# Designing a nanobody against a streptococcal tail assembly chaperone

Target, the tail assembly chaperone from Streptococcus: MQLTINDKTYEVRFGVKFVRAMDEKYRLNSNGVEFGAGLEATAGFLLNQKITTLADYLYYGTITEKPRPSQNDIDDYLDTVEDIEAVFNEVVAELEASNASKLYIAKAKKEILANQA

Starting nanobody, numbered sequentially along the chain: EVQLVESGGGLVQPGGSLRLSCAASGRTDNIFIMGWFRQAPGKGRELVASIRLLLSSTYYPDSVEGRFTISRDNAKRMVYLQMNSLRAEDTAVYYCAAFRFDPEGPVIEYWGQGTQVTVSS

In silico complex, binder last:
Amino acid sequence: MQLTINDKTYEVRFGVKFVRAMDEKYRLNSNGVEFGAGLEATAGFLLNQKITTLADYLYYGTITEKPRPSQNDIDDYLDTVEDIEAVFNEVVAELEASNASKLYIAKAKKEILANQA
Amino acid sequence: EVQLVESGGGLVQPGGSLRLSCAASGRTDNIFIMGWFRQAPGKGRELVASIRLLLSSTYYPDSVEGRFTISRDNAKRMVYLQMNSLRAEDTAVYYCAAFRFDPEGPVIEYWGQGTQVTVSS
């Protein structure tokens, strides 16, 4: 998946580096136990089209780029894109195609369908 | 709001077994981890088993590894703790906990009332 921001093209990759970055972002402590659960905790919010989750996925999905887009660049891109639903759908398709993320996204989809029945 | 109710505690001899159950009710959306904690007199609450609900991965501290097994039945909204080869030092109140994720705020914690496990001759 590619993003074009200010005439620069960035590759969005949902590989192991992306998963690790998401786990670092969503590392929380409770009763002395540390919970790192980036995709496990967030995939359902992405599938339910939460915009800030989409921004995080794109931002950490560009972690391997040099130069890398800033968080502000990602936020501004999302504020101005013509078809935000198409961006959600493309990110989900890329997550389904990636070895590092496909089990998470597939299971999250099943959980949402089971809860909607 | 999630409500957690533990059951299955009791008195058991050393080397014995118990199975704890935790029934979850209410809104369980975005619960990403459930676990069992224990608190012995004069000690802090400590984790003894956890399960990450999406991919069912489990964790155990060294003190119980190989003796305790966490499992779940998603259809019945149940989480279990099978405790084998029980020792006197396993005597504690055992709590079921559930953790709800919020990407914009702190994790929300839900706790049961606790169930007593006593390992004594």

All structures and binding effects described here were predicted by computation, and none was measured.

## 1. I33Q

The first candidate, I33Q, scored far below the starting sequence and was discarded. In the binder's CDR1, I33 had rested against target F35, but with glutamine the complex could not be modelled reliably. A long, polar side chain may be hard to accommodate beside that aromatic ring.

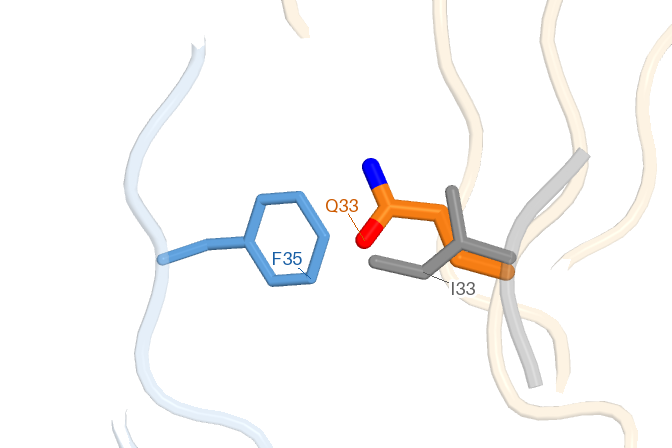
I33Q beside target F35, with the old side chain in gray, the new one in orange and the target in blue. Only one of the repeated predictions is pictured each time, with dashes for its possible hydrogen bonds; some don't hold up in repeat predictions, and the text doesn't count them.

## 2. E109L

E109L scored below the parent sequence and was dropped. The CDR3 glutamate had formed a hydrogen bond with target S30, whereas leucine only grazed S30 and N31. Binder W111 also lost contact with target N31. A new salt bridge from binder E104 to target K50 apparently did not make up for these losses.

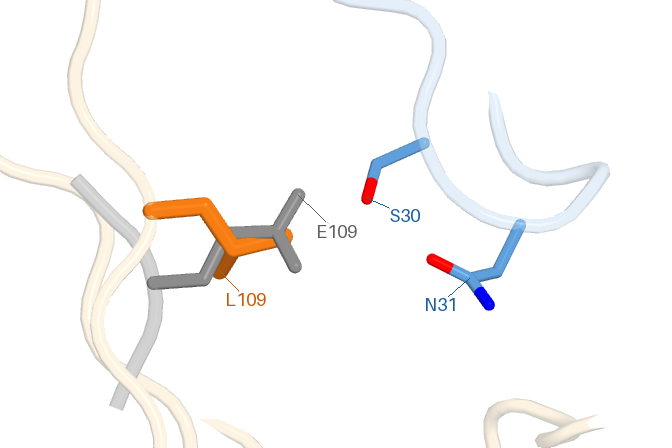
E109L with target S30 and N31.

## 3. L54A

With L54A, the candidate fell below the parent sequence, so leucine stayed. This CDR2 residue had lain against target E40, Y104, K107 and A108, all in helices. The alanine variant had no dependable binding geometry, perhaps because a methyl group cannot span the space between them.

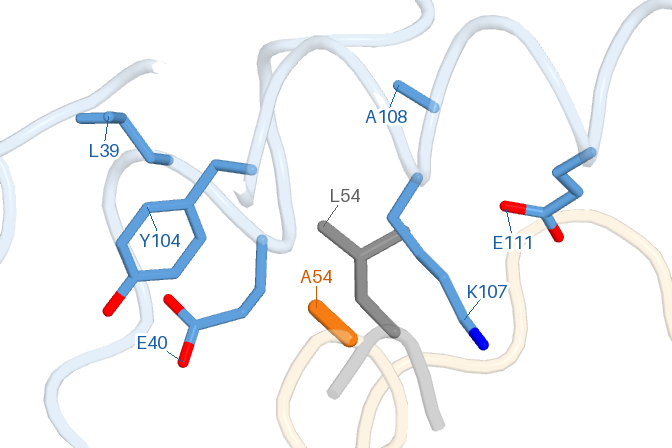
L54A among target E40, Y104, K107 and A108.

## 4. N30Y + I33G + P106T

N30Y + I33G + P106T scored above the parent sequence and replaced it. In CDR1, N30 had touched target F45. Tyrosine lay against both G44 and F45 and hydrogen-bonded to N48, a setting suited to a ring with a polar tip. G33 gave up the contact with target F35, while CDR3 position 106 made no lasting contact as either residue.

Nearby, binder R52 gained packing against target F35 and lost it against E40, though their salt bridge remained. Binder R72 formed a salt bridge with target E111, binder F99 shifted from target S30 to L28, and binder F101 left target T42. No single change could be credited, but isoleucine at 33 was evidently dispensable in this combination.

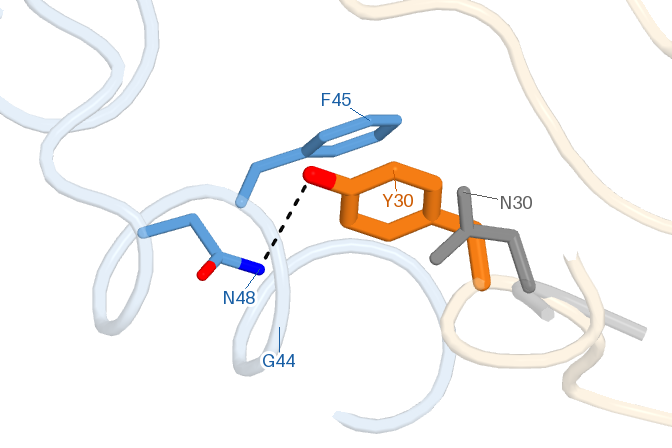
N30Y with target G44, F45 and N48.

## 5. T28Y

T28Y scored level with the parent sequence and was not adopted. Neither side chain at this CDR1 position touched the target consistently, so the added ring presumably had nothing to contribute.

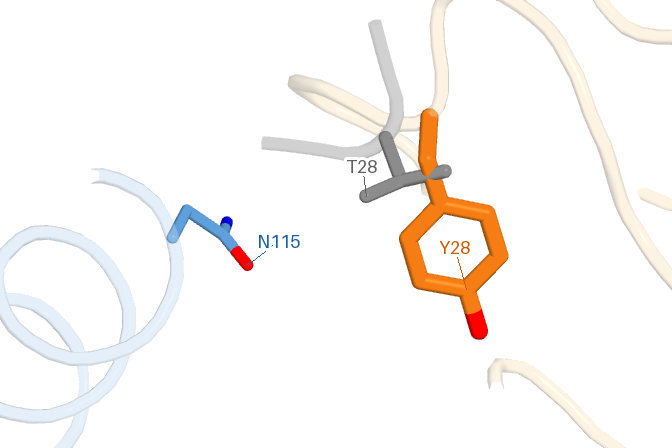
T28Y near target N115.

## 6. R52F

The R52F candidate came in below the parent sequence and was set aside. In CDR2, arginine had lain against target F35, donated a hydrogen bond to the G36 backbone and formed a salt bridge with E40. Phenylalanine touched F35 and E40 but could supply neither polar interaction, which suggested that bulk alone was insufficient here.

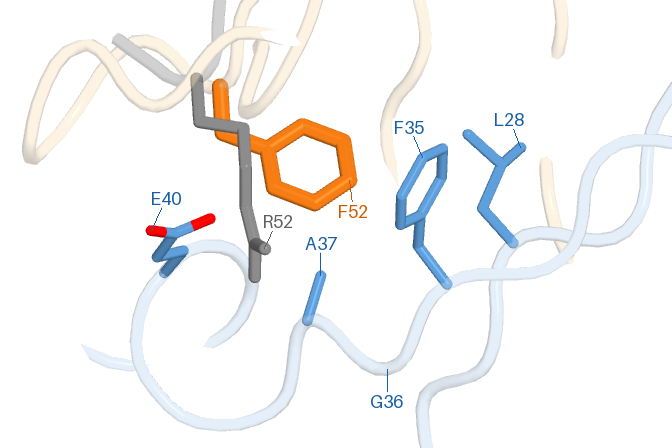
R52F with target F35, G36 and E40.

## 7. F101W + G105A

Together, F101W + G105A scored far below the parent sequence and were rejected. In CDR3, F101 had nestled against target Y26, R27, L28 and A41, while G105 brushed K25 and Y26. The candidate could not be placed on the target with confidence. Both changes added bulk, and either might have crowded the site or disturbed the loop.

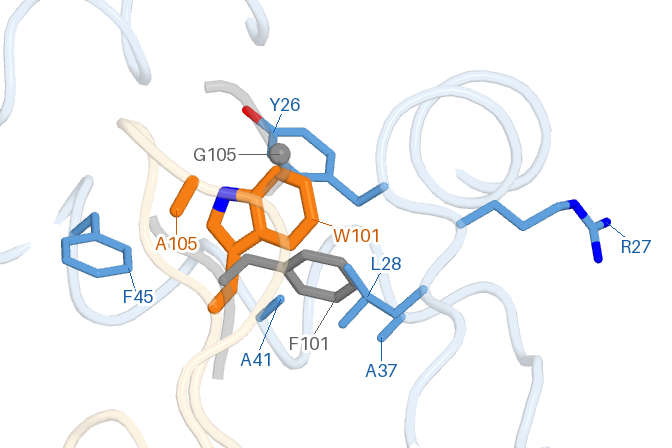
F101W + G105A near target Y26, R27, L28 and A41.

## 8. G105V

On its own, G105V also scored far below the parent sequence, and glycine was retained. Its contact with target K25 and Y26 had been slight, yet valine left no reliable model of the complex. CDR3 may need the small size or backbone freedom of glycine here. If so, G105A could have contributed to the previous result.

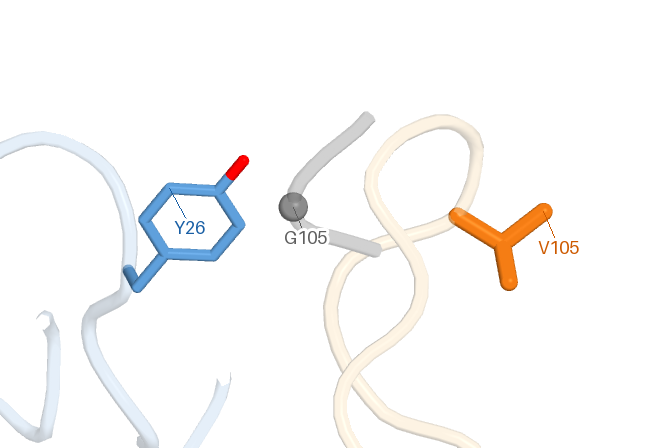
G105V near target Y26, with the variant laid onto the parent sequence's pose.

## 9. D29L

D29L lifted the candidate above the parent sequence and was carried forward. The CDR1 aspartate had only skirted target N48 and N115, whereas leucine settled against I112 and N115 on a helix. Offering a nonpolar partner to I112 in place of a charge was the likely benefit.

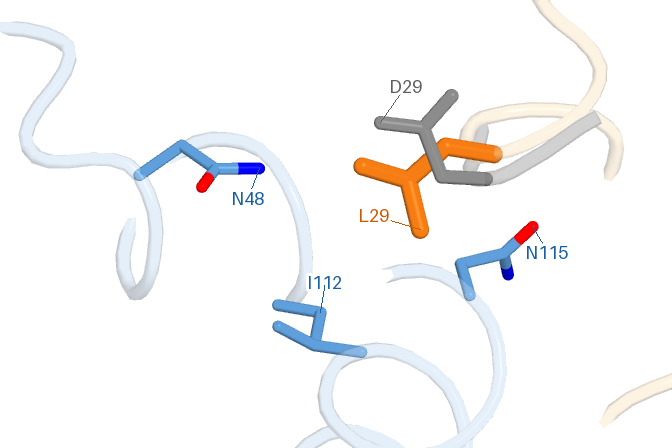
D29L with target N48, I112 and N115.

## 10. I31V

I31V scored below the parent sequence and was not kept. Neither residue at this CDR1 position made a persistent contact with the target, so the contacts did not explain the result. Isoleucine may help support the loop from within.

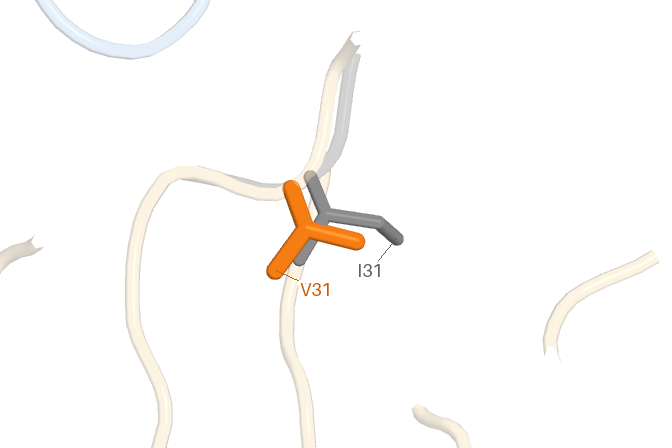
I31V, with no target residue close enough to be drawn.

## 11. R52S

R52S put the candidate far below the parent sequence, which stayed in place. Serine lost arginine's contact with target F35, its hydrogen bond to G36 and its salt bridge, and merely brushed E40. Lacking both reach and charge, it plausibly gave up more than phenylalanine had.

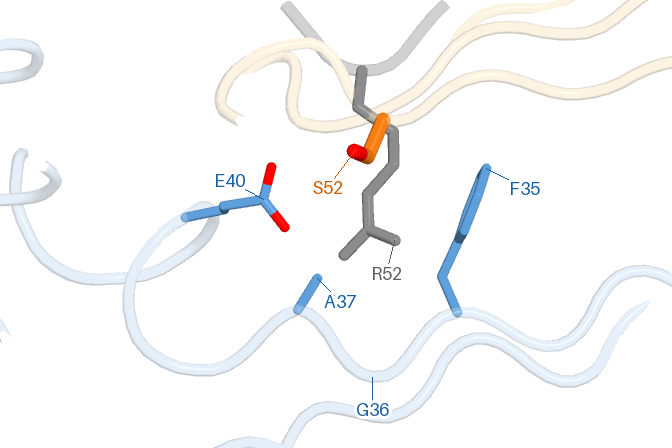
R52S with target F35, G36 and E40.

## 12. E104D

E104D scored above the parent sequence and took its place. In CDR3, glutamate had lightly touched target K25 and T52, and aspartate lightly touched K25 and Y26. These marginal contacts did not account for the gain. The shorter side chain, with the same charge, may have suited the loop's conformation.

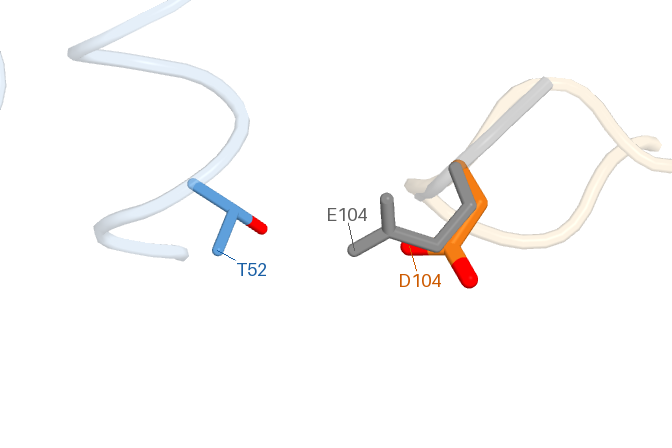
E104D near target T52.

## 13. Y30D + P103Q

The pair Y30D + P103Q landed far below the parent sequence and was discarded. D30 still met target F45 but lost tyrosine's contact with G44 and hydrogen bond to N48. In CDR3, P103 had touched target F45 and made a backbone hydrogen bond to Y26, whereas glutamine only grazed Y26 and T52.

Binder V107 gained contact with target L28, apparently too little to compensate. Both changes replaced a ring beside F45 with a polar side chain, and their effects could not be separated.

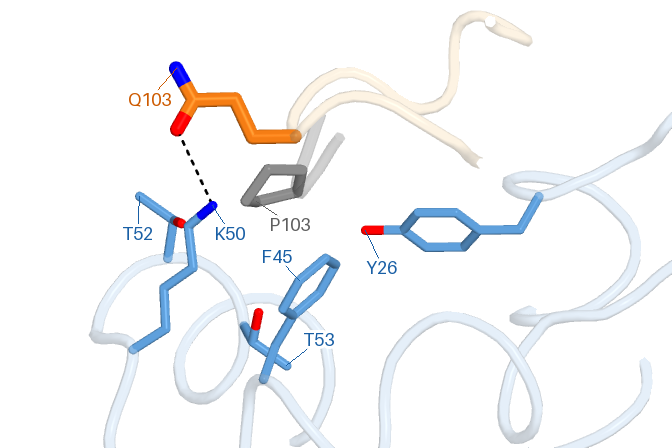
P103Q with target Y26, F45 and T52.

## 14. Y30N + R52G

Y30N + R52G scored far below the parent sequence, and neither change was kept. They removed the tyrosine that engaged target G44, F45 and N48 and the arginine that engaged F35, G36 and E40. No trustworthy complex emerged. Given the R52S result, losing arginine might have been enough, so the cost of Y30N remained unknown.

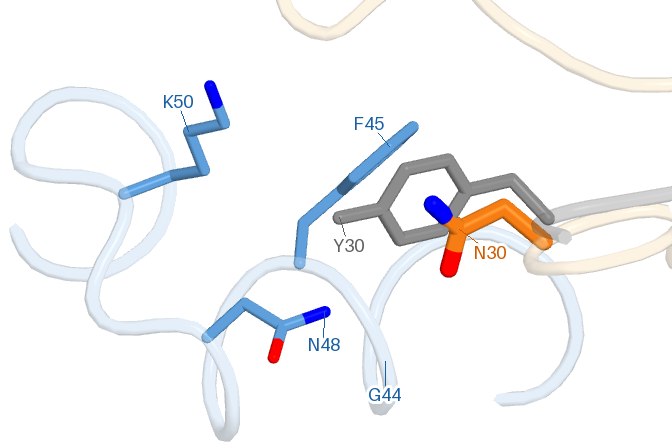
Y30N with target G44, F45 and N48.

## 15. F32P + R52K + L55F

Combining F32P + R52K + L55F gave a candidate far below the parent sequence, and it was dropped. In CDR1, F32 had fitted among target L28, F35, A37, E40 and A41, while proline reached only A37 and E40. K52 preserved arginine's interactions with target F35, G36 and E40. In CDR2, F55 met target L103 and Y104, where leucine had met Y104 and K107.

Binder L54 lost target A108, although binder Y30 gained target I112, and binder S50 and F99 gained target V33. Removing the F32 ring from its largely hydrophobic site was a plausible cause of the decline, but it was not tested alone.

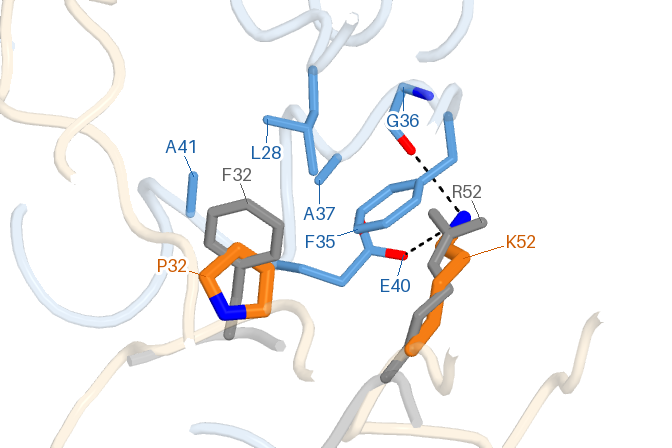
F32P + R52K near target L28, F35, G36, A37, E40 and A41.

## 16. R52S

Tried again with D104 now present, R52S once more scored far below the parent sequence and was rejected. This time serine hydrogen-bonded to target E40, as did the backbone of binder L54. Target L28 gained binder V107 as a neighbor but lost binder F101. Neutral hydrogen bonds seemed a poor substitute for arginine's salt bridge and its reach to target F35 and G36.

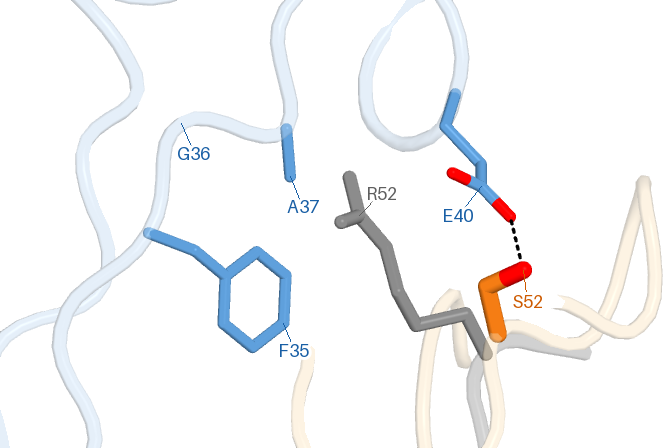
R52S with target F35, G36, A37 and E40.

## 17. F32Y + F99I + F101L

F32Y + F99I + F101L finished far below the parent sequence, so the phenylalanines stayed. All had touched target L28, with F32 and F101 also sharing A41. The candidate's position on the target was left uncertain. A hydroxyl at 32 or the loss of rings at CDR3 positions 99 and 101 may have disrupted this cluster, though none could be singled out.

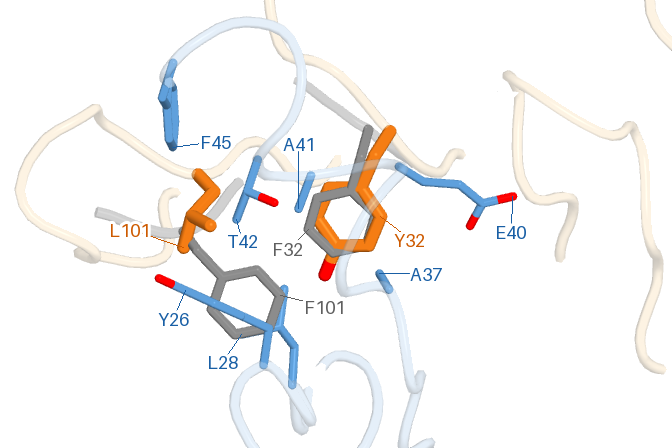
F32Y + F101L near target Y26, L28, A37, E40 and A41.

## 18. D102N + V107L

D102N + V107L scored above the parent sequence, and both CDR3 changes were kept. Position 102 touched target Y26 and F45 only lightly, before and after losing its charge. At 107, leucine made firm contact with target L28, which valine had only grazed. The longer hydrophobic side chain offered the more visible explanation, but removing the charge may also have helped.

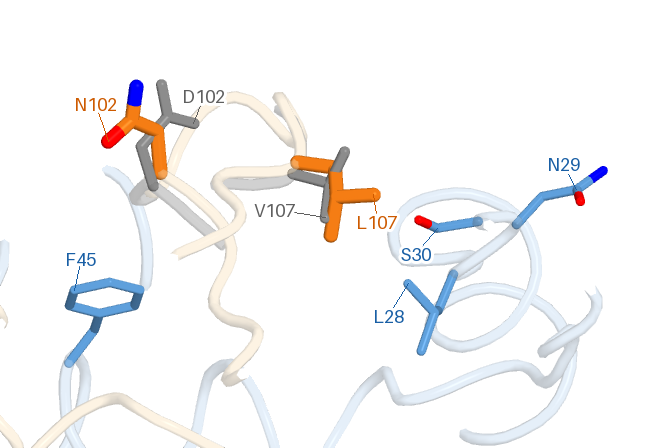
D102N + V107L near target L28, N29, S30 and F45.

## The resulting design

The best design carried D29L + N30Y + I33G + D102N + E104D + P106T + V107L. It scored far above the starting sequence, and its interface was predicted with confidence.

Its sequence: EVQLVESGGGLVQPGGSLRLSCAASGRTLYIFGMGWFRQAPGKGRELVASIRLLLSSTYYPDSVEGRFTISRDNAKRMVYLQMNSLRAEDTAVYYCAAFRFNPDGTLIEYWGQGTQVTVSS

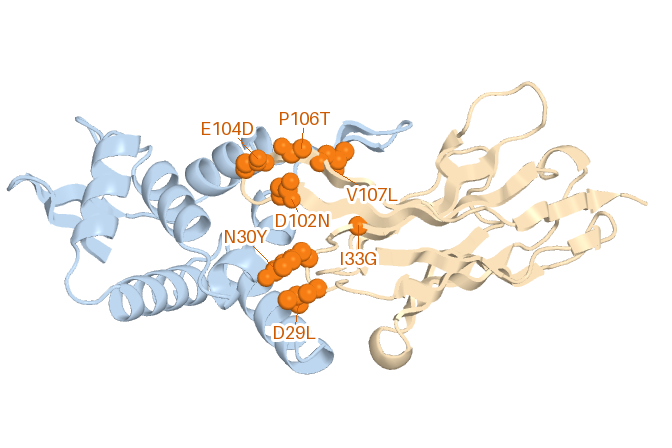
The whole final complex, with the target in pale blue, the binder in pale orange and side chains that differ from the start as orange spheres.

## What this target wants from a binder

The predictions favored a hydrophobic core around target L28, F35 and A41, supplied by binder F32, F99, F101 and L107. Beside target F45 they favored Y30, which also hydrogen-bonded to N48, and P103. Evidence for these positions came from combined changes, so their individual contributions remained uncertain.

Single changes supported a long, positively charged residue at binder 52, where arginine engaged target F35, G36 and E40, and a hydrogen-bonding glutamate at 109 for target S30. They also supported leucine at 29, against target I112, and at 54, against Y104 and K107. Binder L55, framework contacts with target N31 and V33, and the salt bridge from binder R72 to target E111 completed the modelled interface.

The predictions argued against neutral residues at 52, glutamine at 33, alanine at 54 and added bulk at G105. They also preferred isoleucine at 31 and aspartate at 104, where direct contact was absent or slight, suggesting that loop shape matters alongside the contacts themselves.